The target is a cupin domain-containing protein from Nocardioides.

Target sequence: MEEPTYLPGLIGMLEPFEDKPRAQNVLVAQDAHVVLFEFAAGQTLHEHQAHHAVIVQCLAGHLRFEVGGAEHDLRPGDLIHLPPKLPHAVHALDDSTMTVTMLVAGER

Starting minibinder: GKLLTLEELEDMYYEVSDRSHEYRAKSPALNNAFTAVIQIMMTAPSKKDIDLKELQKAVENFKTVLEDRLKELQQ

Co-folded model of the target and the binder:
């Protein structure tokens, strides 16, 4: 049986690069992976997609999330679920901390 | 070696990533290789700003690390 994983202190764990966000895979379990992104204001993730469903959460700051021809503001405590292969982009309006949880349990 | 297009590298990344998920929990090397690709491919200001030589090295390394891990599991 897999052991639980405890991750304190995600906010402030990473410092962004001067010209782009920093990404780090901070949790890997059999059925889920979490990638942490740290943005300085004005930085972006250009349009891309994931092959798995994902849950995106804003932990700090303010992100503008573009998907399906719409824009969503994500503030601390906000969450968006994306089905697999849905193109999306992210723009940081402030210094921001974001998690992307990849839902891999549906793969066998 | 031979230079691949962005589309070819994306296809290779997705294929390796999909195969890797089940093995990543017990392989720091595989997790590091995955993260290296993500950092190059997704955080560039636009797709045209992606350094394709750097991306190709990272994706080829990710594939190699996965294949090495699979070989270890076959022993």
């Amino acid at each position: 049986m897999e052991e639980p994983t405890y991750l304190p202190g995600l906010i402030g764990m990473l410092e962004p690069f001067e010209d782009k966000p920093r990404a780090q895979n901070v949790l890997v379990a059999q059925d889920a992976h979490v990638v942490l992104f740290e943005f300085a204001a004005g930085q972006t993730l250009h349009e891309h997609q994931a092959h798995h469903a994902v849950i995106v959460q804003c932990l700090a700051g303010h992100l503008r999330f573009e998907v399906g021809g719409a824009e969503h503001d994500l503030r601390p405590g906000d969450l968006i679920h994306l089905p697999p292969k849905l193109p999306h982009a992210v723009h940081a309006l402030d210094d921001s901390t974001m998690t992307v949880t990849m839902l891999v349990a549906g793969e066998r | 070696g031979k230079l691949l297009t962005l589309e070819e590298l994306e296809d290779m990344y997705y294929e390796v990533s999909d195969r890797s998920h089940e093995y990543r929990a017990k392989s720091p090397a595989l997790n590091n290789a995955f993260t290296a690709v993500i950092q190059i491919m997704m955080t560039a200001p636009s797709k045209k700003d992606i350094d394709l030589k750097e991306l190709q090295k990272a994706v080829e390394n990710f594939k190699t690390v996965l294949e090495d891990r699979l070989k270890e599991l076959q022993q």

All structures and outcomes here came from computational prediction, and none was measured in an experiment.

## Step 1: M12K + H21F + M42F

M12K + H21F + M42F was predicted to strengthen binding and became the current lead. In the binder's first helix, His21 had hydrogen-bonded to target His33 and His52. Phe21 kept a backbone hydrogen bond to His33 and nestled among target His33, His52, Met102 and Val104, a plausible home for a nonpolar ring. Phe42, in the second helix, met target His48 as methionine had, and position 12 stayed clear of the target. No substitution could be credited individually.

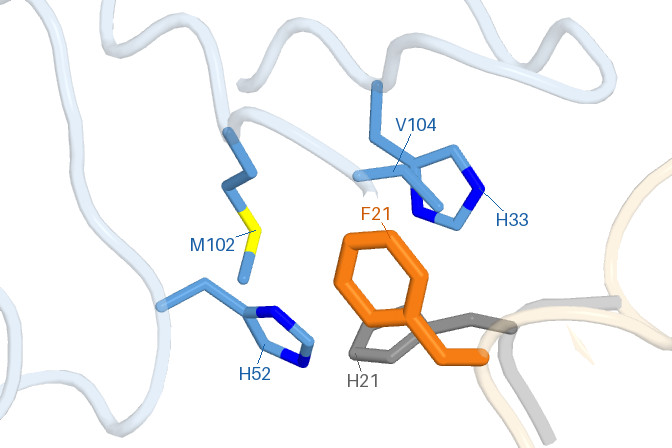
H21F beside target His33, His52, Met102 and Val104, with the old side chain gray, the new one orange and target residues blue. Throughout, dashed lines are the polar contacts of just the one model drawn; the description keeps to bonds found in a majority of the models.

## Step 2: T35S + K47E + K48E

Predicted binding weakened with T35S + K47E + K48E. Binder Ser35 preserved threonine's hydrogen bond to the backbone of target Asn25, and position 48 had no lasting contact before or after. Lys47, in a binder loop, had rested against target His46, whereas glutamate only grazed His46 and Glu47. Bringing like charges together may have contributed.

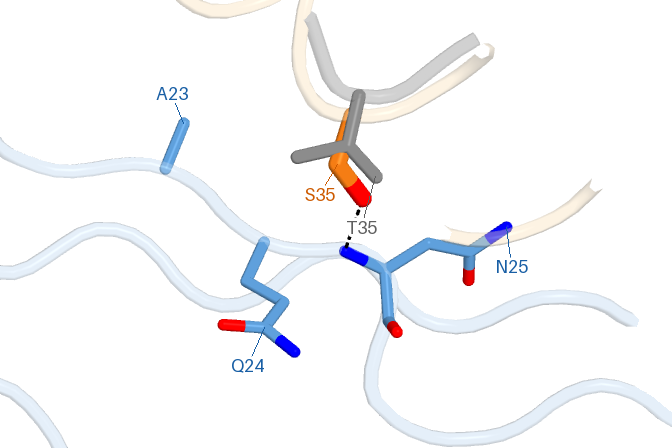
T35S with target Ala23, Gln24 and Asn25.

## Step 3: Y14L + A25Q + A44N

Y14L + A25Q + A44N was predicted to weaken binding sharply, leaving no reliable model of the complex. Binder Tyr14 had hydrogen-bonded to the backbone of target Gln49, which a leucine side chain cannot do. Binder Ala25 had sat against target Val28 and Ala29, and Ala44 had brushed target Thr44 and His46. Larger polar groups might have crowded either loop site, but the cause remained open.

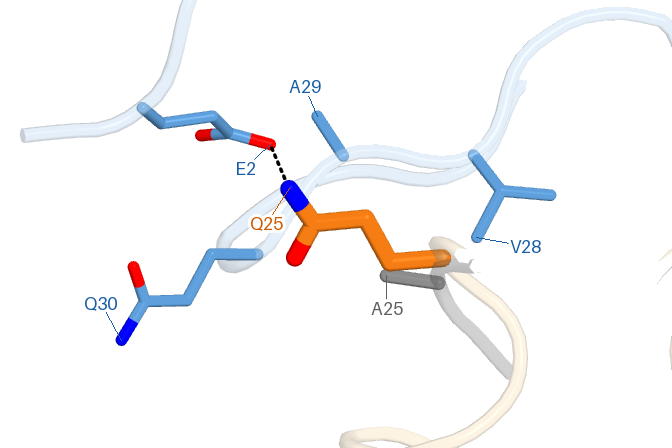
A25Q with target Glu2, Val28, Ala29 and Gln30.

## Step 4: K47D

On its own, K47D weakened predicted binding. Binder Asp47 hydrogen-bonded to target His46 instead of lying against it, and the backbone hydrogen bond to His46 passed from binder Met41 to Ala44. The new bonds apparently did not make up for losing lysine's long chain or positive charge.

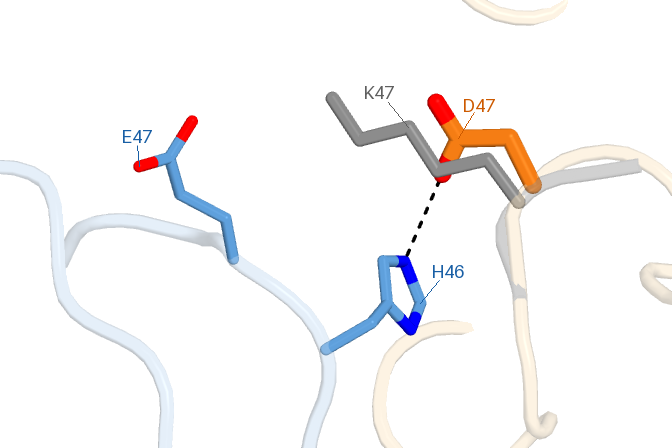
K47D with target His46 and Glu47.

## Step 5: Y14D

Y14D was also expected to weaken binding. Aspartate at this first-helix position still touched target His51 but lost the hydrogen bond to the Gln49 backbone, probably for lack of reach and a donor group. Farther away, binder Ile38 lost contact with target Ala23, and binder Thr43 with target Lys20.

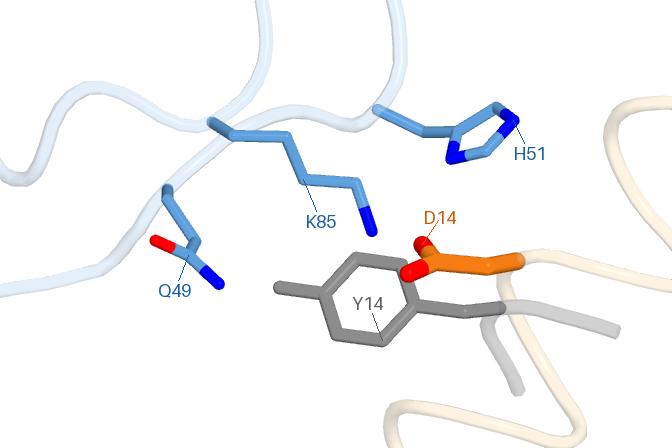
Y14D with target Gln49, His51 and Lys85.

## Step 6: E22P + T35N

The pair E22P + T35N gave weaker predicted binding than the current lead. Binder Asn35 retained the hydrogen bond to the target Asn25 backbone and added contact with Gln24, while position 22 engaged the target with neither side chain. These contacts did not explain the loss, although proline could have disturbed the first helix.

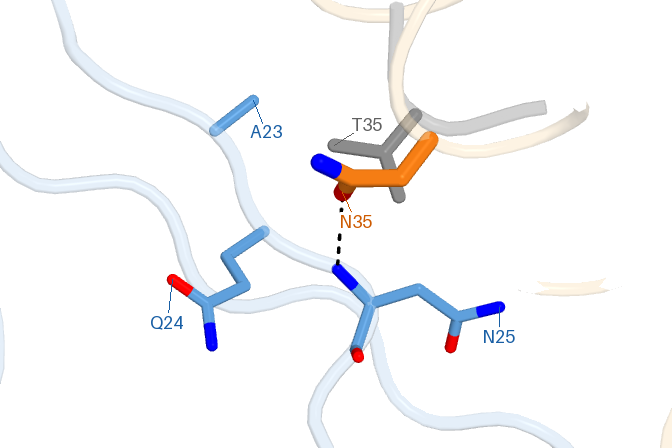
T35N with target Ala23, Gln24 and Asn25.

## Step 7: E22P

E22P alone was enough to weaken predicted binding. The binder shifted, with Pro22 just skimming target Glu107 and Arg108. Binder Phe21 traded target His33 and Met102 for His51, which Tyr14 no longer touched, and binder Asn31 gained hydrogen bonds to target Asn25 and His33. Proline lacks the backbone NH that helices rely on, so distortion beside Phe21 was a plausible cause. It could also have accounted for step 6.

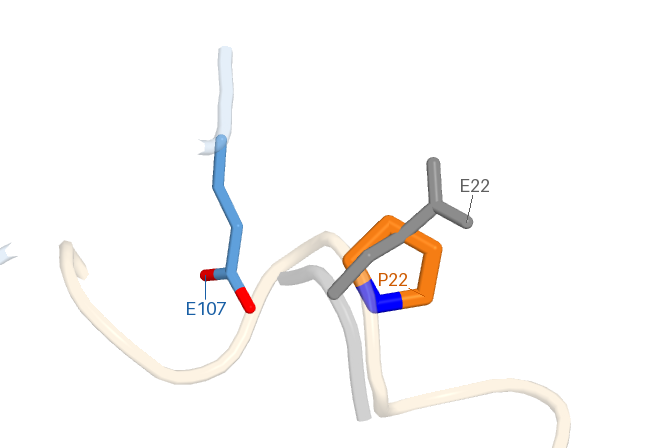
E22P near target Glu107, with the old binder laid onto the new pose.

## Step 8: M41L

M41L left predicted binding essentially unchanged, and the current lead was retained. This second-helix position hydrogen-bonded to target His46 through its backbone, which leucine did equally well. An added contact between binder Phe34 and target Met102 brought no evident benefit.

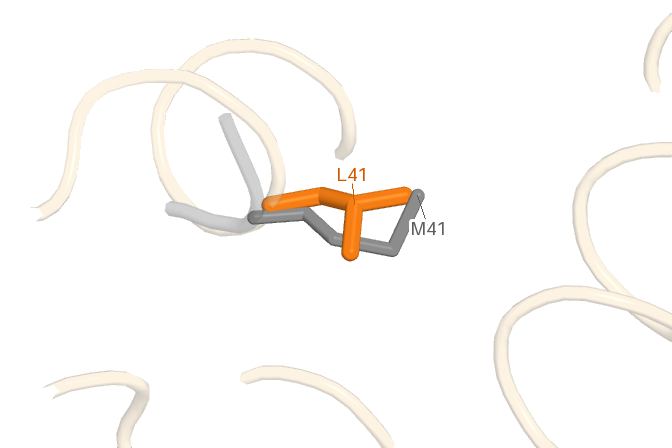
M41L, with no target residue close enough to be drawn.

## Step 9: R24S + Q39I

With R24S + Q39I, binding was predicted to weaken. Binder Arg24 had lain along target His33 and hydrogen-bonded to it, while serine only brushed Val104. Binder Gln39 had touched target Phe17 and Arg22 and hydrogen-bonded to the backbone of Pro21 and Ala23, while isoleucine merely contacted Ala23. The binder also moved, so either loss could have mattered.

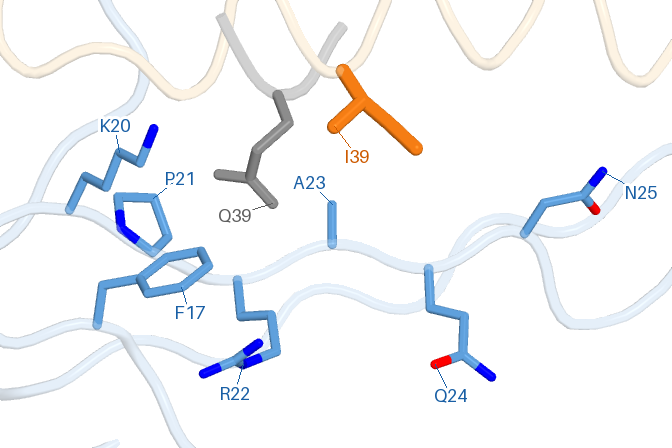
Q39I with target Phe17 and the stretch from Lys20 to Asn25.

## Step 10: Q39V

Q39V weakened predicted binding severely, and the binder could no longer be placed with confidence. Valine is short, nonpolar and less suited to a helix than glutamine. The result suggested that the amide of binder Gln39, reaching the backbone of target Pro21 and Ala23, was a major anchor.

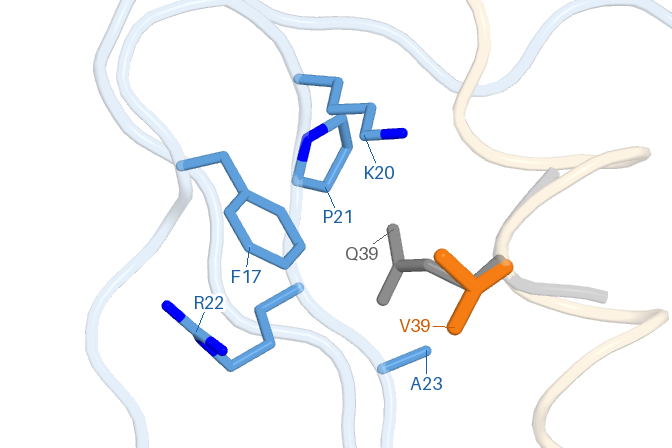
Q39V with target Phe17, Lys20, Pro21, Arg22 and Ala23.

## Step 11: R24M

R24M was predicted to strengthen binding greatly, and this design took over as the current lead. Binder Met24 gave up arginine's hydrogen bond to target His33 but stayed against that residue and also reached Val28. Binder Asn31 gained a hydrogen bond to the target Asn25 backbone. A long, uncharged side chain seemed to suit this partly nonpolar surface better than a charged one.

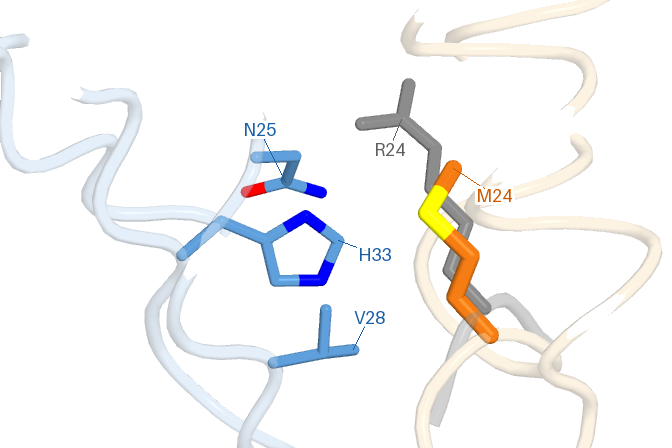
R24M with target Asn25, Val28 and His33.

## Step 12: F34G + F42E

A large drop in predicted binding followed F34G + F42E. Binder Phe34 had covered target Asn25 and Met102, whereas glycine scarcely reached Asn25. Glu42 stayed against target His48, with a charge in place of a ring. Binder Phe21, Met24 and Asn31 lost contacts too, consistent with a loosened interface or second helix, though the two substitutions were not separated.

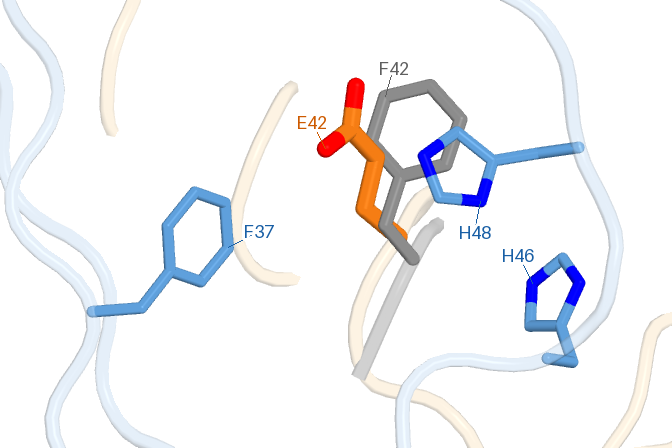
F42E with target Phe37, His46 and His48.

## Step 13: N31T

N31T was predicted to weaken binding. In the binder's second helix, Asn31 had hydrogen-bonded to both the backbone and side chain of target Asn25 and touched Val28. Threonine remained against Asn25 but bonded only through its own backbone, and lost Val28. Binder Thr35 also gave up its bond to the Asn25 backbone for one to the side chain. The longer amide probably fitted this network better.

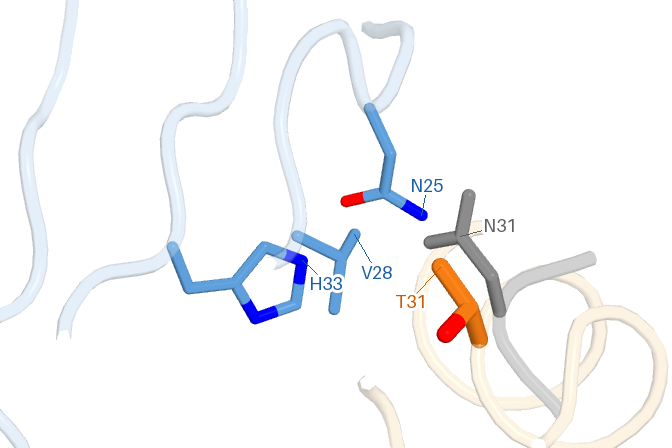
N31T with target Asn25, Val28 and His33.

## Step 14: F21Y + F42Y + S46Q

The prediction for F21Y + F42Y + S46Q was weaker binding. Binder Tyr21 kept the same target neighbors, His33, His52, Met102 and Val104, and Tyr42 still met target His48. Binder position 46 remained at the fringe of target His46. The contacts offered no explanation, though partly burying a hydroxyl may have carried a cost.

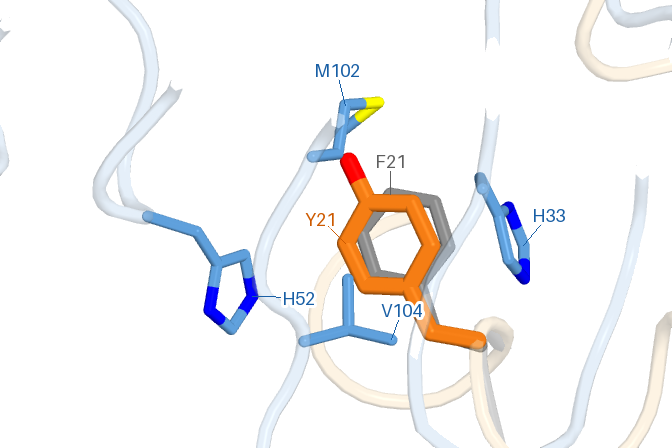
F21Y with target His33, His52, Met102 and Val104.

## Step 15: Q39G + K47R

Q39G + K47R weakened predicted binding substantially. Binder Arg47 lay against target His46 as lysine had. Gly39 lost all of glutamine's contacts and made only a backbone hydrogen bond to target Lys20. Together with step 10, this pointed to position 39 as the likelier cause, although arginine was not tested alone.

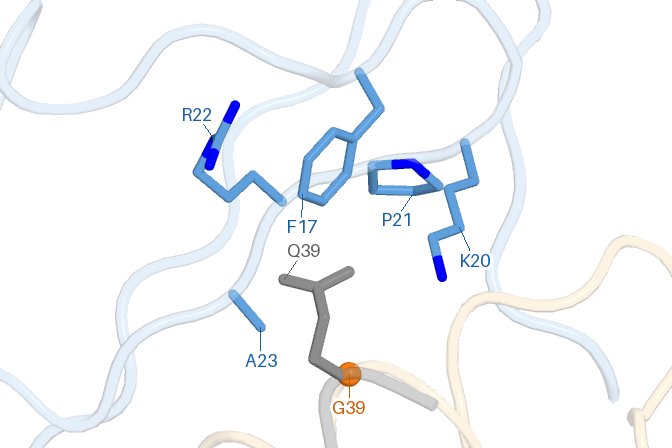
Q39G with target Phe17, Lys20, Pro21, Arg22 and Ala23.

## Step 16: K47N

Binding was predicted to weaken with K47N. Like aspartate in step 4, binder Asn47 hydrogen-bonded to target His46, and Ala44 replaced Met41 as the binder's backbone partner for that histidine. Because asparagine is neutral, negative charge could not be the whole explanation at this position. Lysine's length, its positive charge or both seemed useful.

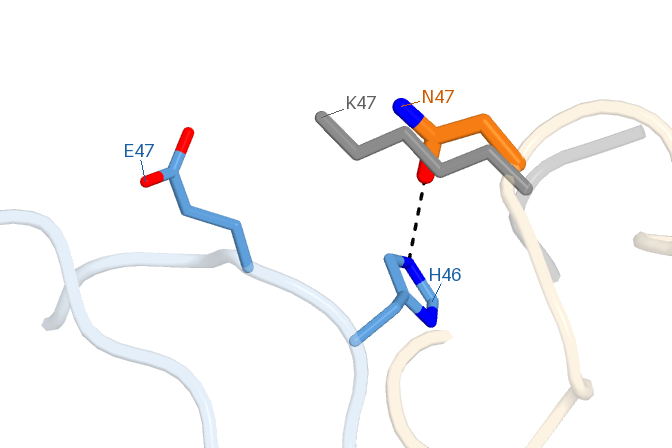
K47N with target His46 and Glu47.

## Step 17: A25V + T35N

A25V + T35N strengthened predicted binding and was carried forward as the current lead. In the loop between the binder's helices, Ala25 had only grazed target Val28, while the larger valine settled against Ala29 and Gln30. Binder Asn35 kept the hydrogen bond to the target Asn25 backbone and added contact with Gln24 and Asn25, though binder Ile38 lost target Val35. Both substitutions plausibly improved the fit, but neither was tried alone.

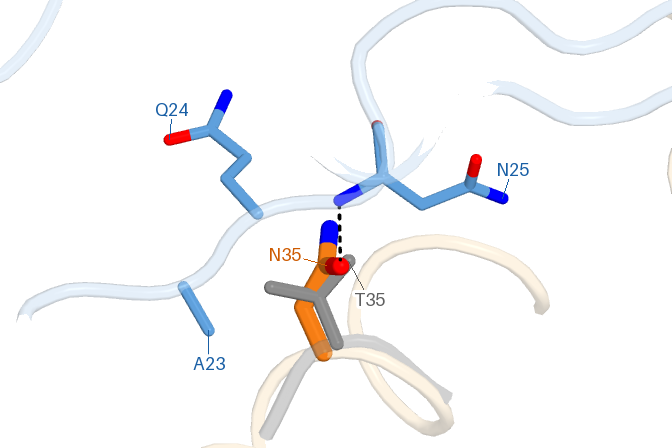
T35N with target Ala23, Gln24 and Asn25.

## Step 18: V16I + E22P + V25P

V16I + E22P + V25P was predicted to weaken binding markedly. Binder position 16 stayed out of contact, and Pro22 retained a backbone hydrogen bond to target Gln30. Pro25 touched target Val28 and Ala29 rather than Ala29 and Gln30, and binder Asp18 gained a hydrogen bond to target His52 while losing close contact with His51. These changes were modest for so large a loss. Given step 7, backbone strain from the prolines was a reasonable suspect.

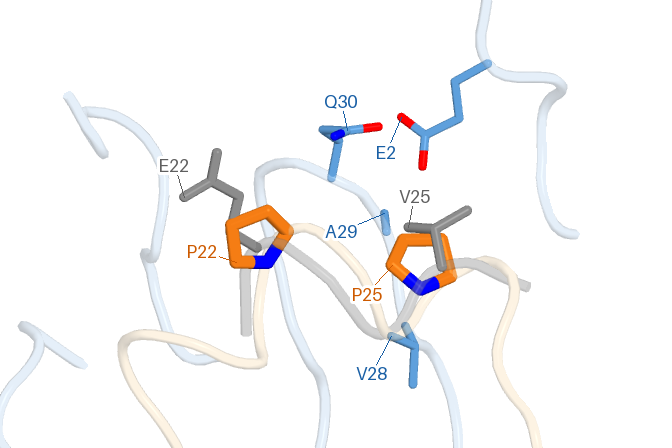
V25P and E22P with target Glu2, Val28, Ala29 and Gln30.

## Step 19: M41L + F42V

Predicted binding weakened with M41L + F42V. Binder Leu41 kept the backbone hydrogen bond to target His46, and Val42 touched target Phe37 and Leu45 as well as His48. Since M41L had been neutral in an earlier design, F42V was the likelier cause. Additional neighbors apparently did not replace a broad ring against His48.

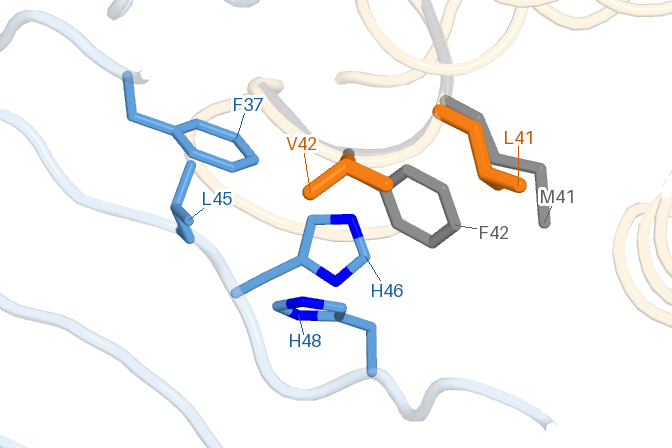
F42V and M41L with target Phe37, Leu45, His46 and His48.

## The final design and what the target wants

The best design came from step 17 and carried M12K + H21F + R24M + A25V + T35N + M42F. It had a confidently modelled interface and was predicted to bind far more strongly than the starting design.

Final sequence: GKLLTLEELEDKYYEVSDRSFEYMVKSPALNNAFNAVIQIMFTAPSKKDIDLKELQKAVENFKTVLEDRLKELQQ

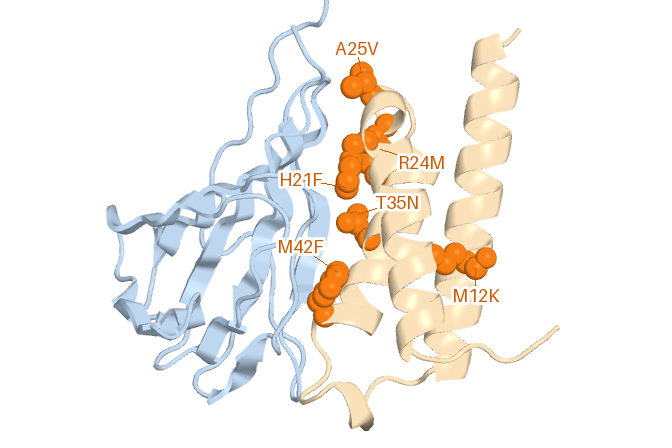
The final complex, with the target pale blue, the binder pale orange and side chains that differ from the start as orange spheres.

The predictions favored polar side chains able to reach the target's backbone: binder Gln39 for target Pro21 and Ala23, Asn31 for Asn25, and Tyr14 for Gln49. Each lost ground when replaced alone. Binder Asn35 also bonded to the Asn25 backbone, while Asp18 bonded to target His51 and was never varied.

Around the target's histidines and nearby nonpolar residues, the predictions favored hydrophobic bulk. Methionine at binder position 24, against target His33, was the clearest single gain. Supported only by combined substitutions were phenylalanines at binder position 21 (against target His33, His52, Met102 and Val104), position 34 (against Asn25) and position 42 (against His48), and valine at position 25 (against Ala29 and Gln30). Beside target His46, binder position 47 did best with lysine, while position 41 worked through its backbone and tolerated leucine.

The predictions argued against proline at binder position 22, short polar or acidic residues at 47, shrinking the aromatic side chains, and above all removing the amide of Gln39.